# Mutating a minibinder against an FAD/NAD(P)-binding domain-containing protein

Our target was an FAD/NAD(P)-binding domain-containing protein: MDEFKCEVLIIGSGPAGLSAGIFCARVNRDVIILDGKELSALEKLKEIQNWPGEIDIKGKHLLKKFRDHVESYSENVRIIKGDVISLMLGMGVNMISTRTATITADVVIIAIGRGNRKEIIKGEESLLGFGVSYCPLRDHPLYKDKVVYMYGKDEEMLEEALILKESGCIVNVITDVGIEELPEKVNEVKQADIEVIENMEVIEAVANDEGIIQKIICKSTKPGSVENEEITEFELNCLFILSHISSNSIFKKAGIELDDKGNIFVDEEQKTNLNGVYAAGDCTGGLFQVVFATAEGARAGLSACKYLRQLKKE

Our starting minibinder was: MTKFEKKSERHLNSIASDIRVIKKLLEIYKETKSKKNRKQVLDFMLDVVYKLNFNILKFRLQIKNHLKQ

Modelled complex:
Amino acid sequence: MDEFKCEVLIIGSGPAGLSAGIFCARVNRDVIILDGKELSALEKLKEIQNWPGEIDIKGKHLLKKFRDHVESYSENVRIIKGDVISLMLGMGVNMISTRTATITADVVIIAIGRGNRKEIIKGEESLLGFGVSYCPLRDHPLYKDKVVYMYGKDEEMLEEALILKESGCIVNVITDVGIEELPEKVNEVKQADIEVIENMEVIEAVANDEGIIQKIICKSTKPGSVENEEITEFELNCLFILSHISSNSIFKKAGIELDDKGNIFVDEEQKTNLNGVYAAGDCTGGLFQVVFATAEGARAGLSACKYLRQLKKE
Amino acid sequence: MTKFEKKSERHLNSIASDIRVIKKLLEIYKETKSKKNRKQVLDFMLDVVYKLNFNILKFRLQIKNHLKQ
Repeated sequence: MDEFKCEVLIIGSGPAGLSAGIFCARVNRDVIILDGKELSALEKLKEIQNWPGEIDIKGKHLLKKFRDHVESYSENVRIIKGDVISLMLGMGVNMISTRTATITADVVIIAIGRGNRKEIIKGEESLLGFGVSYCPLRDHPLYKDKVVYMYGKDEEMLEEALILKESGCIVNVITDVGIEELPEKVNEVKQADIEVIENMEVIEAVANDEGIIQKIICKSTKPGSVENEEITEFELNCLFILSHISSNSIFKKAGIELDDKGNIFVDEEQKTNLNGVYAAGDCTGGLFQVVFATAEGARAGLSACKYLRQLKKE
Repeated sequence: MTKFEKKSERHLNSIASDIRVIKKLLEIYKETKSKKNRKQVLDFMLDVVYKLNFNILKFRLQIKNHLKQ
């Protein structure tokens, strides 16, 4: 079944999220941890020297210890893969949608980390809604019989390319890696007569005179290439950017207050402006260290559990 | 059960789930009085409708691929 219900939904599986999960699970709460597809900042670190209790440890190994601890509460904790695509928060009910699931929760803890939401492609933000999109699911009907480029490198992007072609889009896949680095699904994409453009980084989206996307400017990423000689342009109607980037802006749309730097604003108990919604770790703009993210996750978990006791008159 | 039958049931289960969620959201909308909150319910409902459409397209593609065999 693609519908889930829980007492505590934790969005993010980095140190803050896993810590929050431990603290909720150990007091017998029903917990779902939503595990995104992007690696956490901790997983990307080769060595950690500032975690008391470990002299040196690889970030992946430290995160594995956290995950193993959470999984020791397997009767209380379910870990579900997926990125949040839509939310409804603070309405007496919290509902969150991923591509494959809808989750209803009494309490939500936001622990998505720092997120690397920066404009990677020149012109990206100014063309959102005018030929740049992060969501083929929502926007593909606008481009029936139109030329679209799917920019990414994971299996989900390849699946979406096939579906968009079925829906009537003229689909191209463009990726900054070689075809041999793509999932095997790429073979099905090629068999469907979808052009796959390998070793090509999109560096700029260019508007026409009406402020609508006209073309993308690309640079070769092939090893040993001469960059200036490898500039290529493609005309298109839509660029779908499918390097999934968790960002605080999706929570702002759901009514979560952000500070002037785009961080989720929380009080001393990790509470957001919405009742039953907490946030912890780098998404709140703290000190960006594992020990602080872990401590904030623990506090958010404790605050969530206190709220649940009051909500359920325990 | 065949591979096609298992995958078809998964697609239909996803479609049915989306419809159930939309029905729940309509009930929440009926009980929501705030103009701001009613808009948030409708915005979320619309996103679930987009998801439903995408799941229908997945199932359509599955059937068409099977018919080619």

Every structure and every verdict on binding here came from computation, not experiment.

## Step 1: Lys24 to Pro and Phe54 to Val

The binder first received Lys24 to Pro and Phe54 to Val, and the predicted effect was negative. Lys24, on its first helix, had formed a salt bridge with target Glu3. Phe54, on its second, had nestled against target Leu137, His140, Glu160, Ile163 and Leu164. The mutant could not be placed reliably. Proline disrupts helices and valine fills less space, so either might have been responsible.

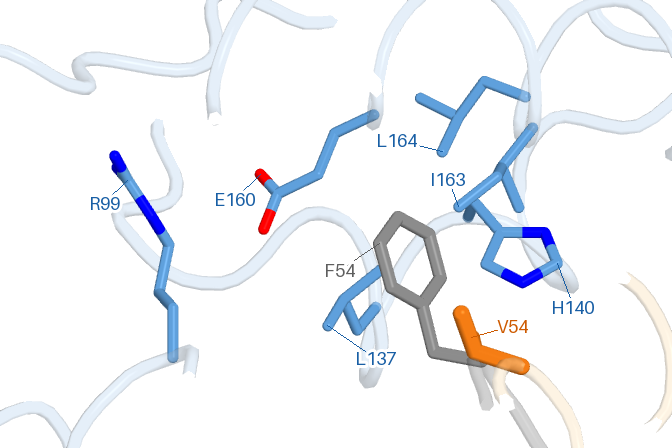
Binder Phe54 to Val, with the old side chain gray, the new one orange, and target residues including Leu137, His140 and Ile163 blue. Here and below, any dashes link polar atoms that lie close in one sampled model; a bond that most other predictions lack is treated as absent in the text.

## Step 2: Leu25 to Glu and Ile28 to Val

Leu25 to Glu with Ile28 to Val gave a far poorer predicted binder. On the first helix, Leu25 had rested against target Met88 and Met95, which Ile28 only grazed. No dependable binding arrangement emerged, but a charge beside those greasy methionines was a plausible culprit.

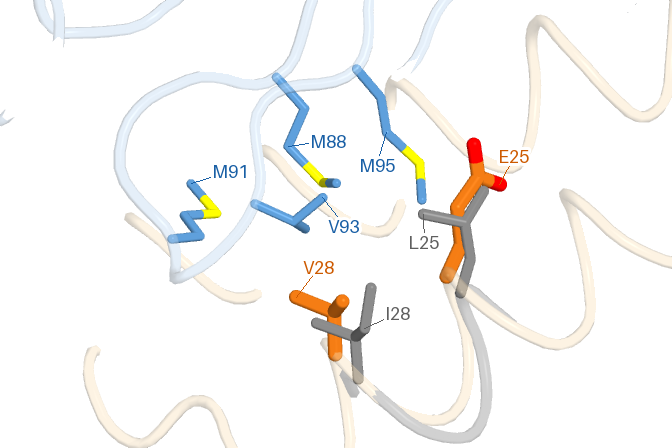
Binder Leu25 to Glu and Ile28 to Val, with target Met88, Met91, Val93 and Met95.

## Step 3: Lys51 to Glu and Lys58 to Leu

On the second helix, Lys51 to Glu and Lys58 to Leu were together expected to hurt. Lys51 had hydrogen-bonded to the backbone of target Thr98 and Ala101, while Lys58 lay against target Ile163. The new contacts were uncertain, though glutamate cannot replace lysine as a hydrogen-bond donor.

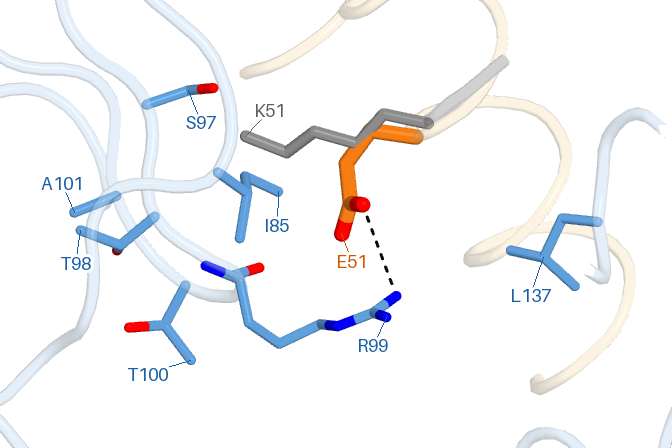
Binder Lys51 to Glu, with target residues including Thr98, Arg99 and Ala101.

## Step 4: Phe44 to Trp

Phe44 to Trp, on its own, was far inferior by the score. Consider where this second-helix ring had sat: among target Ser86, Leu87, Met88, Met95, Ile96 and Ser97. The larger indole probably did not fit against those strands, although the modelled complex was too doubtful to confirm that.

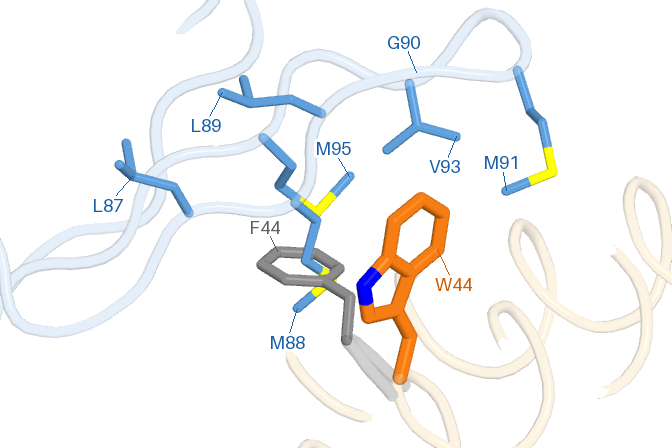
Binder Phe44 to Trp, with target residues including Leu87, Met88 and Met95.

## Step 5: Ser17 to Asp and Arg60 to Tyr

Next came Ser17 to Asp and Arg60 to Tyr, with a negative predicted effect. Binder Asp17 brought a like charge close to target Glu3. Binder Tyr60 only brushed target Glu166, where arginine had made a salt bridge. Both mutations seemed ill suited to these acidic neighbours.

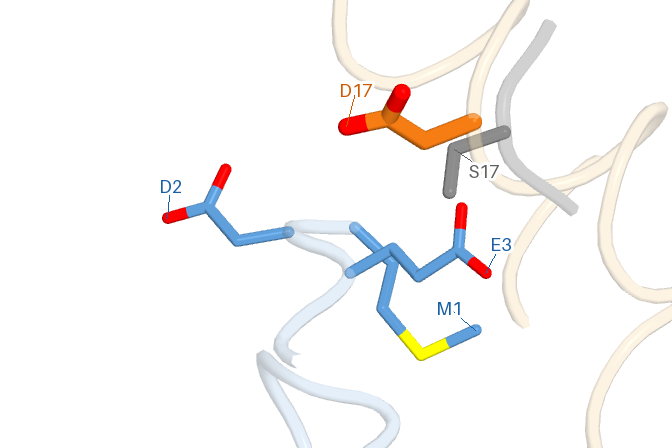
Binder Ser17 to Asp, with target Met1, Asp2 and Glu3.

## Step 6: Arg20 to Phe and Arg60 to His

Combining Arg20 to Phe with Arg60 to His produced a poorer predicted binder, so the starting design remained the running best. The arginines had paired with target Glu3 and Glu166, respectively. Losing those salt bridges may have mattered, but there was no trustworthy complex to inspect.

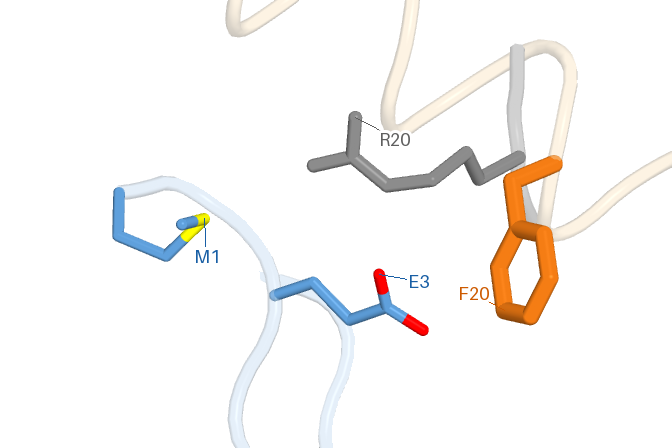
Binder Arg20 to Phe, with target Met1 and Glu3.

## Step 7: Lys51 to Arg

Lys51 to Arg made a far better predicted binder, which became the running best. Arginine kept the hydrogen bonds to the backbone of target Thr98 and Ala101 and added one to Thr102. It still leaned on target Arg99, and traded contact with Thr100 for Leu137. Its broad guanidinium group, offering more donors with the same charge, apparently suited this loop.

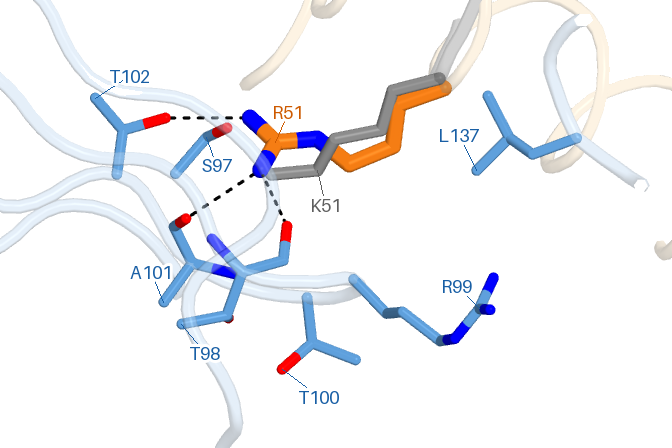
Binder Lys51 to Arg, with target residues including Thr98, Ala101, Thr102 and Leu137.

## Step 8: Val41 to Glu

With Arg51 carried forward, Val41 to Glu was expected to hurt. The second-helix valine had touched target Met88 and Met91, whereas glutamate kept only Met88. A carboxylate was presumably a poor partner for that nonpolar surface.

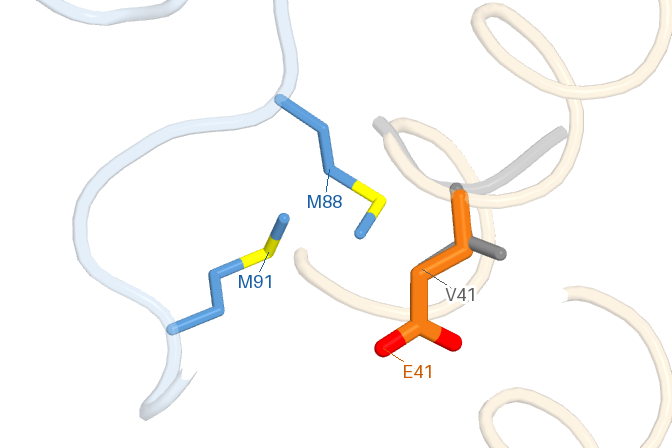
Binder Val41 to Glu, with target Met88 and Met91.

## Step 9: Asn13 to His and Arg20 to Met

The design with Asn13 to His and Arg20 to Met was inferior by the score. Binder position 13 only skimmed the target either way. Met20, however, lost arginine's salt bridge to target Glu3, and binder Ser17 also let go of that glutamate. That made position 20 the likelier cause, without isolating it.

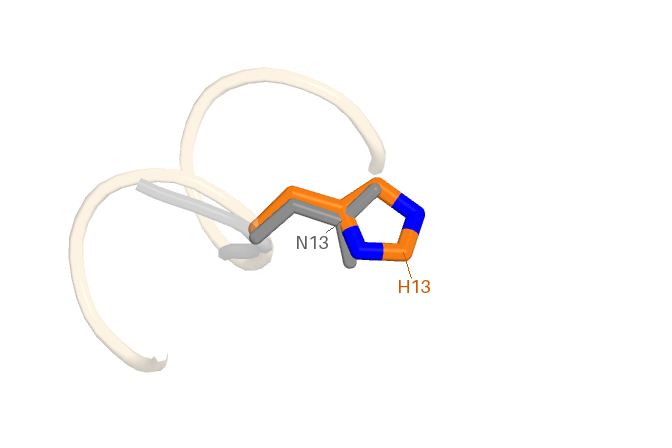
Binder Asn13 to His, with no target residue near enough to draw.

## Step 10: Asn13 to Gln and Phe54 to Trp

For Asn13 to Gln with Phe54 to Trp, the predicted effect was positive, and both entered the running best. Gln13 stayed at the fringe, while Trp54 kept the phenylalanine's partners and also reached target Pro136. Binder Asp47 gained a salt bridge to target Arg138, although binder Ser14 and Lys24 lost their bonds to target Asp2 and Glu3. The larger ring plausibly filled this site more fully, but neither mutation was tried alone.

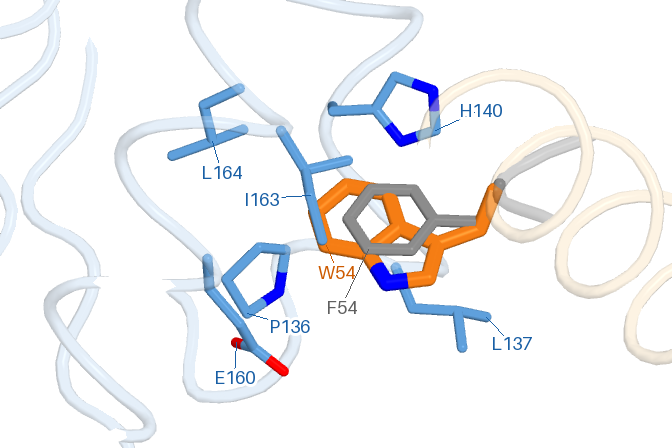
Binder Phe54 to Trp, with target residues including Pro136, Leu137, His140 and Ile163.

## Step 11: Arg51 to Glu

Arg51 to Glu had a strongly negative predicted effect. The arginine had bonded to target Thr98, Ala101 and Thr102, and without it the binder found no convincing placement. Unlike step 3, this isolated position 51, supporting the idea that the target's loop favored a positively charged donor.

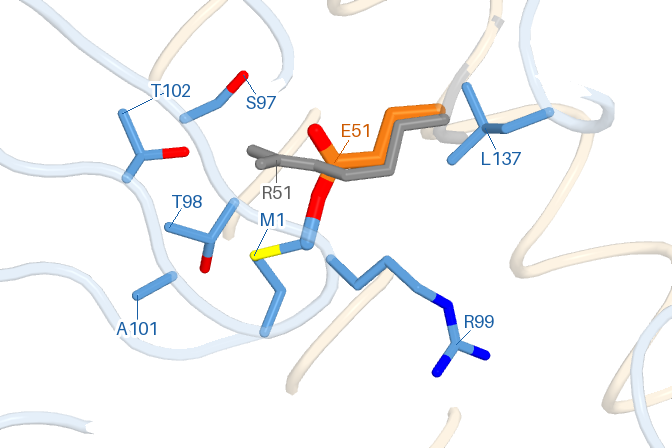
Binder Arg51 to Glu, with target residues including Thr98, Ala101 and Thr102.

## Step 12: Leu25 to Gly

Leu25 to Gly yielded a poorer predicted binder. Leucine's contacts with target Met88 and Met95 vanished. Notice that the loss spread: binder Val21 left target Glu3, and binder Phe44 left target Ile96 and Ser97. Leucine may thus have helped seat its neighbours, and flexible glycine may also have loosened the helix.

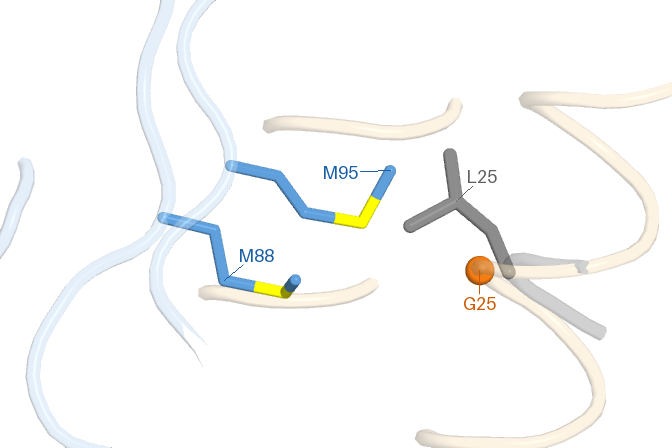
Binder Leu25 to Gly, with target Met88 and Met95.

## Step 13: Tyr50 to Ser

Tyr50 to Ser was superior by the score and joined the running best. On the second helix, tyrosine had lain against target Arg138. Serine kept that contact, hydrogen-bonded to the same residue's backbone and touched target Pro141, perhaps because its small size allowed a closer approach. Among other shifts, binder Lys24 regained its salt bridge to target Glu3, while binder Asp47 lost its bridge to Arg138.

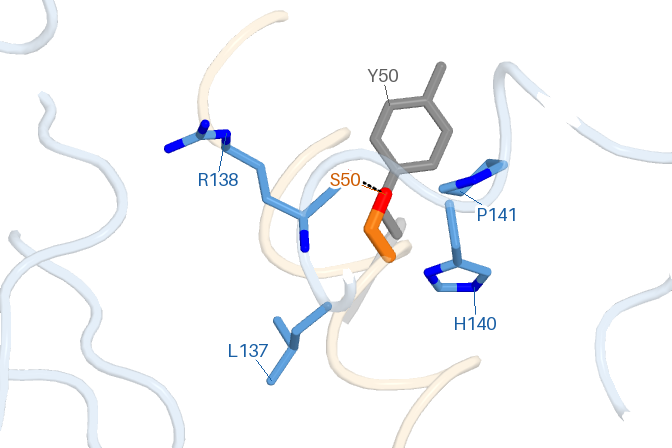
Binder Tyr50 to Ser, with target Leu137, Arg138, His140 and Pro141.

## Step 14: Gln40 to Asn

The predicted effect of Gln40 to Asn was roughly neutral, and the running best stood. Both amides made only glancing contact from the second helix, around target Met88 and Met91, so there was probably little to lose.

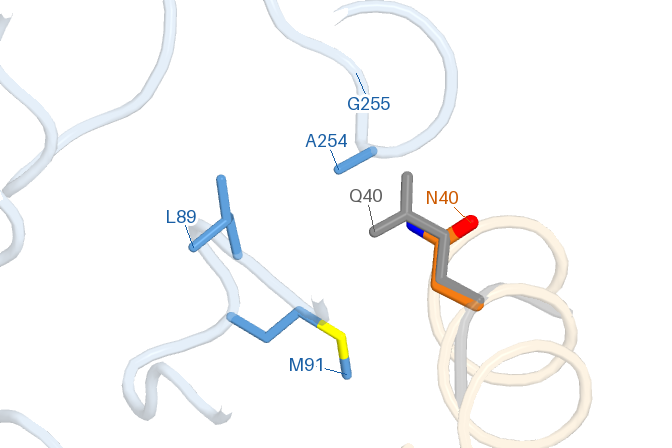
Binder Gln40 to Asn, with target Leu89, Met91, Ala254 and Gly255.

## Step 15: Asn37 to Asp and Gln40 to Lys

Asn37 to Asp with Gln40 to Lys was about level by the score, and neither was kept. Binder Asp37 touched target Met91 as asparagine had. Binder Lys40 also met that methionine and hydrogen-bonded to the backbone of target Leu89. The contacts did not explain why this brought no gain.

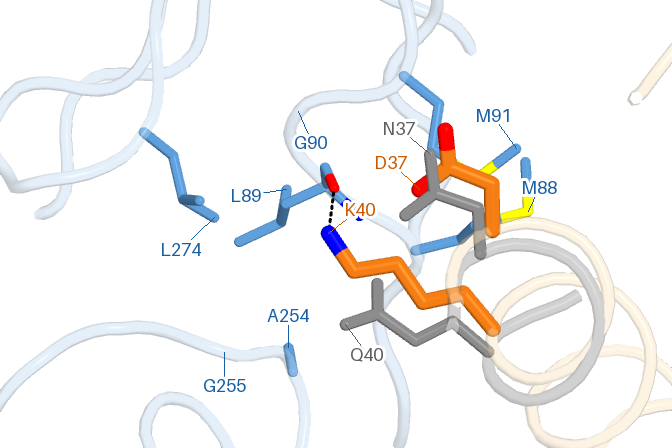
Binder Asn37 to Asp and Gln40 to Lys, with target residues including Met88, Leu89 and Met91.

## The mutations taken together

The overall best design carried Asn13 to Gln, Tyr50 to Ser, Lys51 to Arg and Phe54 to Trp. It was a far better predicted binder than the start, with a confidently modelled interface.

Its sequence was: MTKFEKKSERHLQSIASDIRVIKKLLEIYKETKSKKNRKQVLDFMLDVVSRLNWNILKFRLQIKNHLKQ

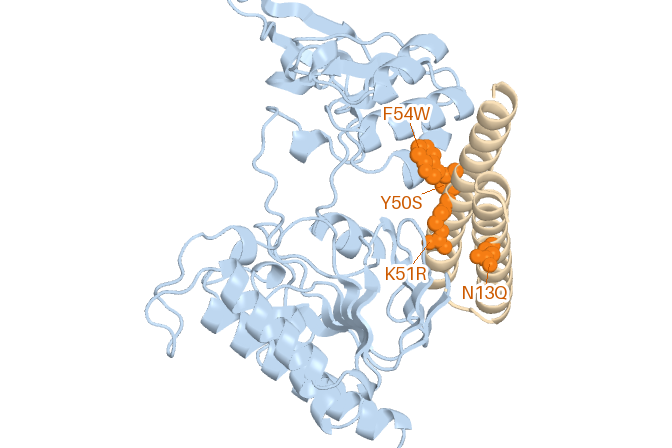
The whole final complex, with the target pale blue, the binder pale orange and the mutated side chains as orange spheres.

So what did this target want? The predictions most clearly favored arginine at binder position 51, donating hydrogen bonds to target Thr98, Ala101 and Thr102. Beside it, they favored a small serine at 50 and, from paired mutations only, a large aromatic at 54.

Around the target's methionines, they favored nonpolar binder residues: Leu25, Val41 and Phe44. Near its glutamates, they appeared to favor positive charge, with binder Arg20 and Lys24 facing target Glu3, and binder Arg60 and Lys64 facing target Glu166. Binder position 40 tolerated the mutations tried.

The predictions argued against glutamate at binder positions 41 and 51, glycine at 25 and, less directly, acids at 17 and 25 or proline at 24. They also argued strongly against tryptophan at 44, so a ring that seemed to suit one hydrophobic site was no safe choice for another.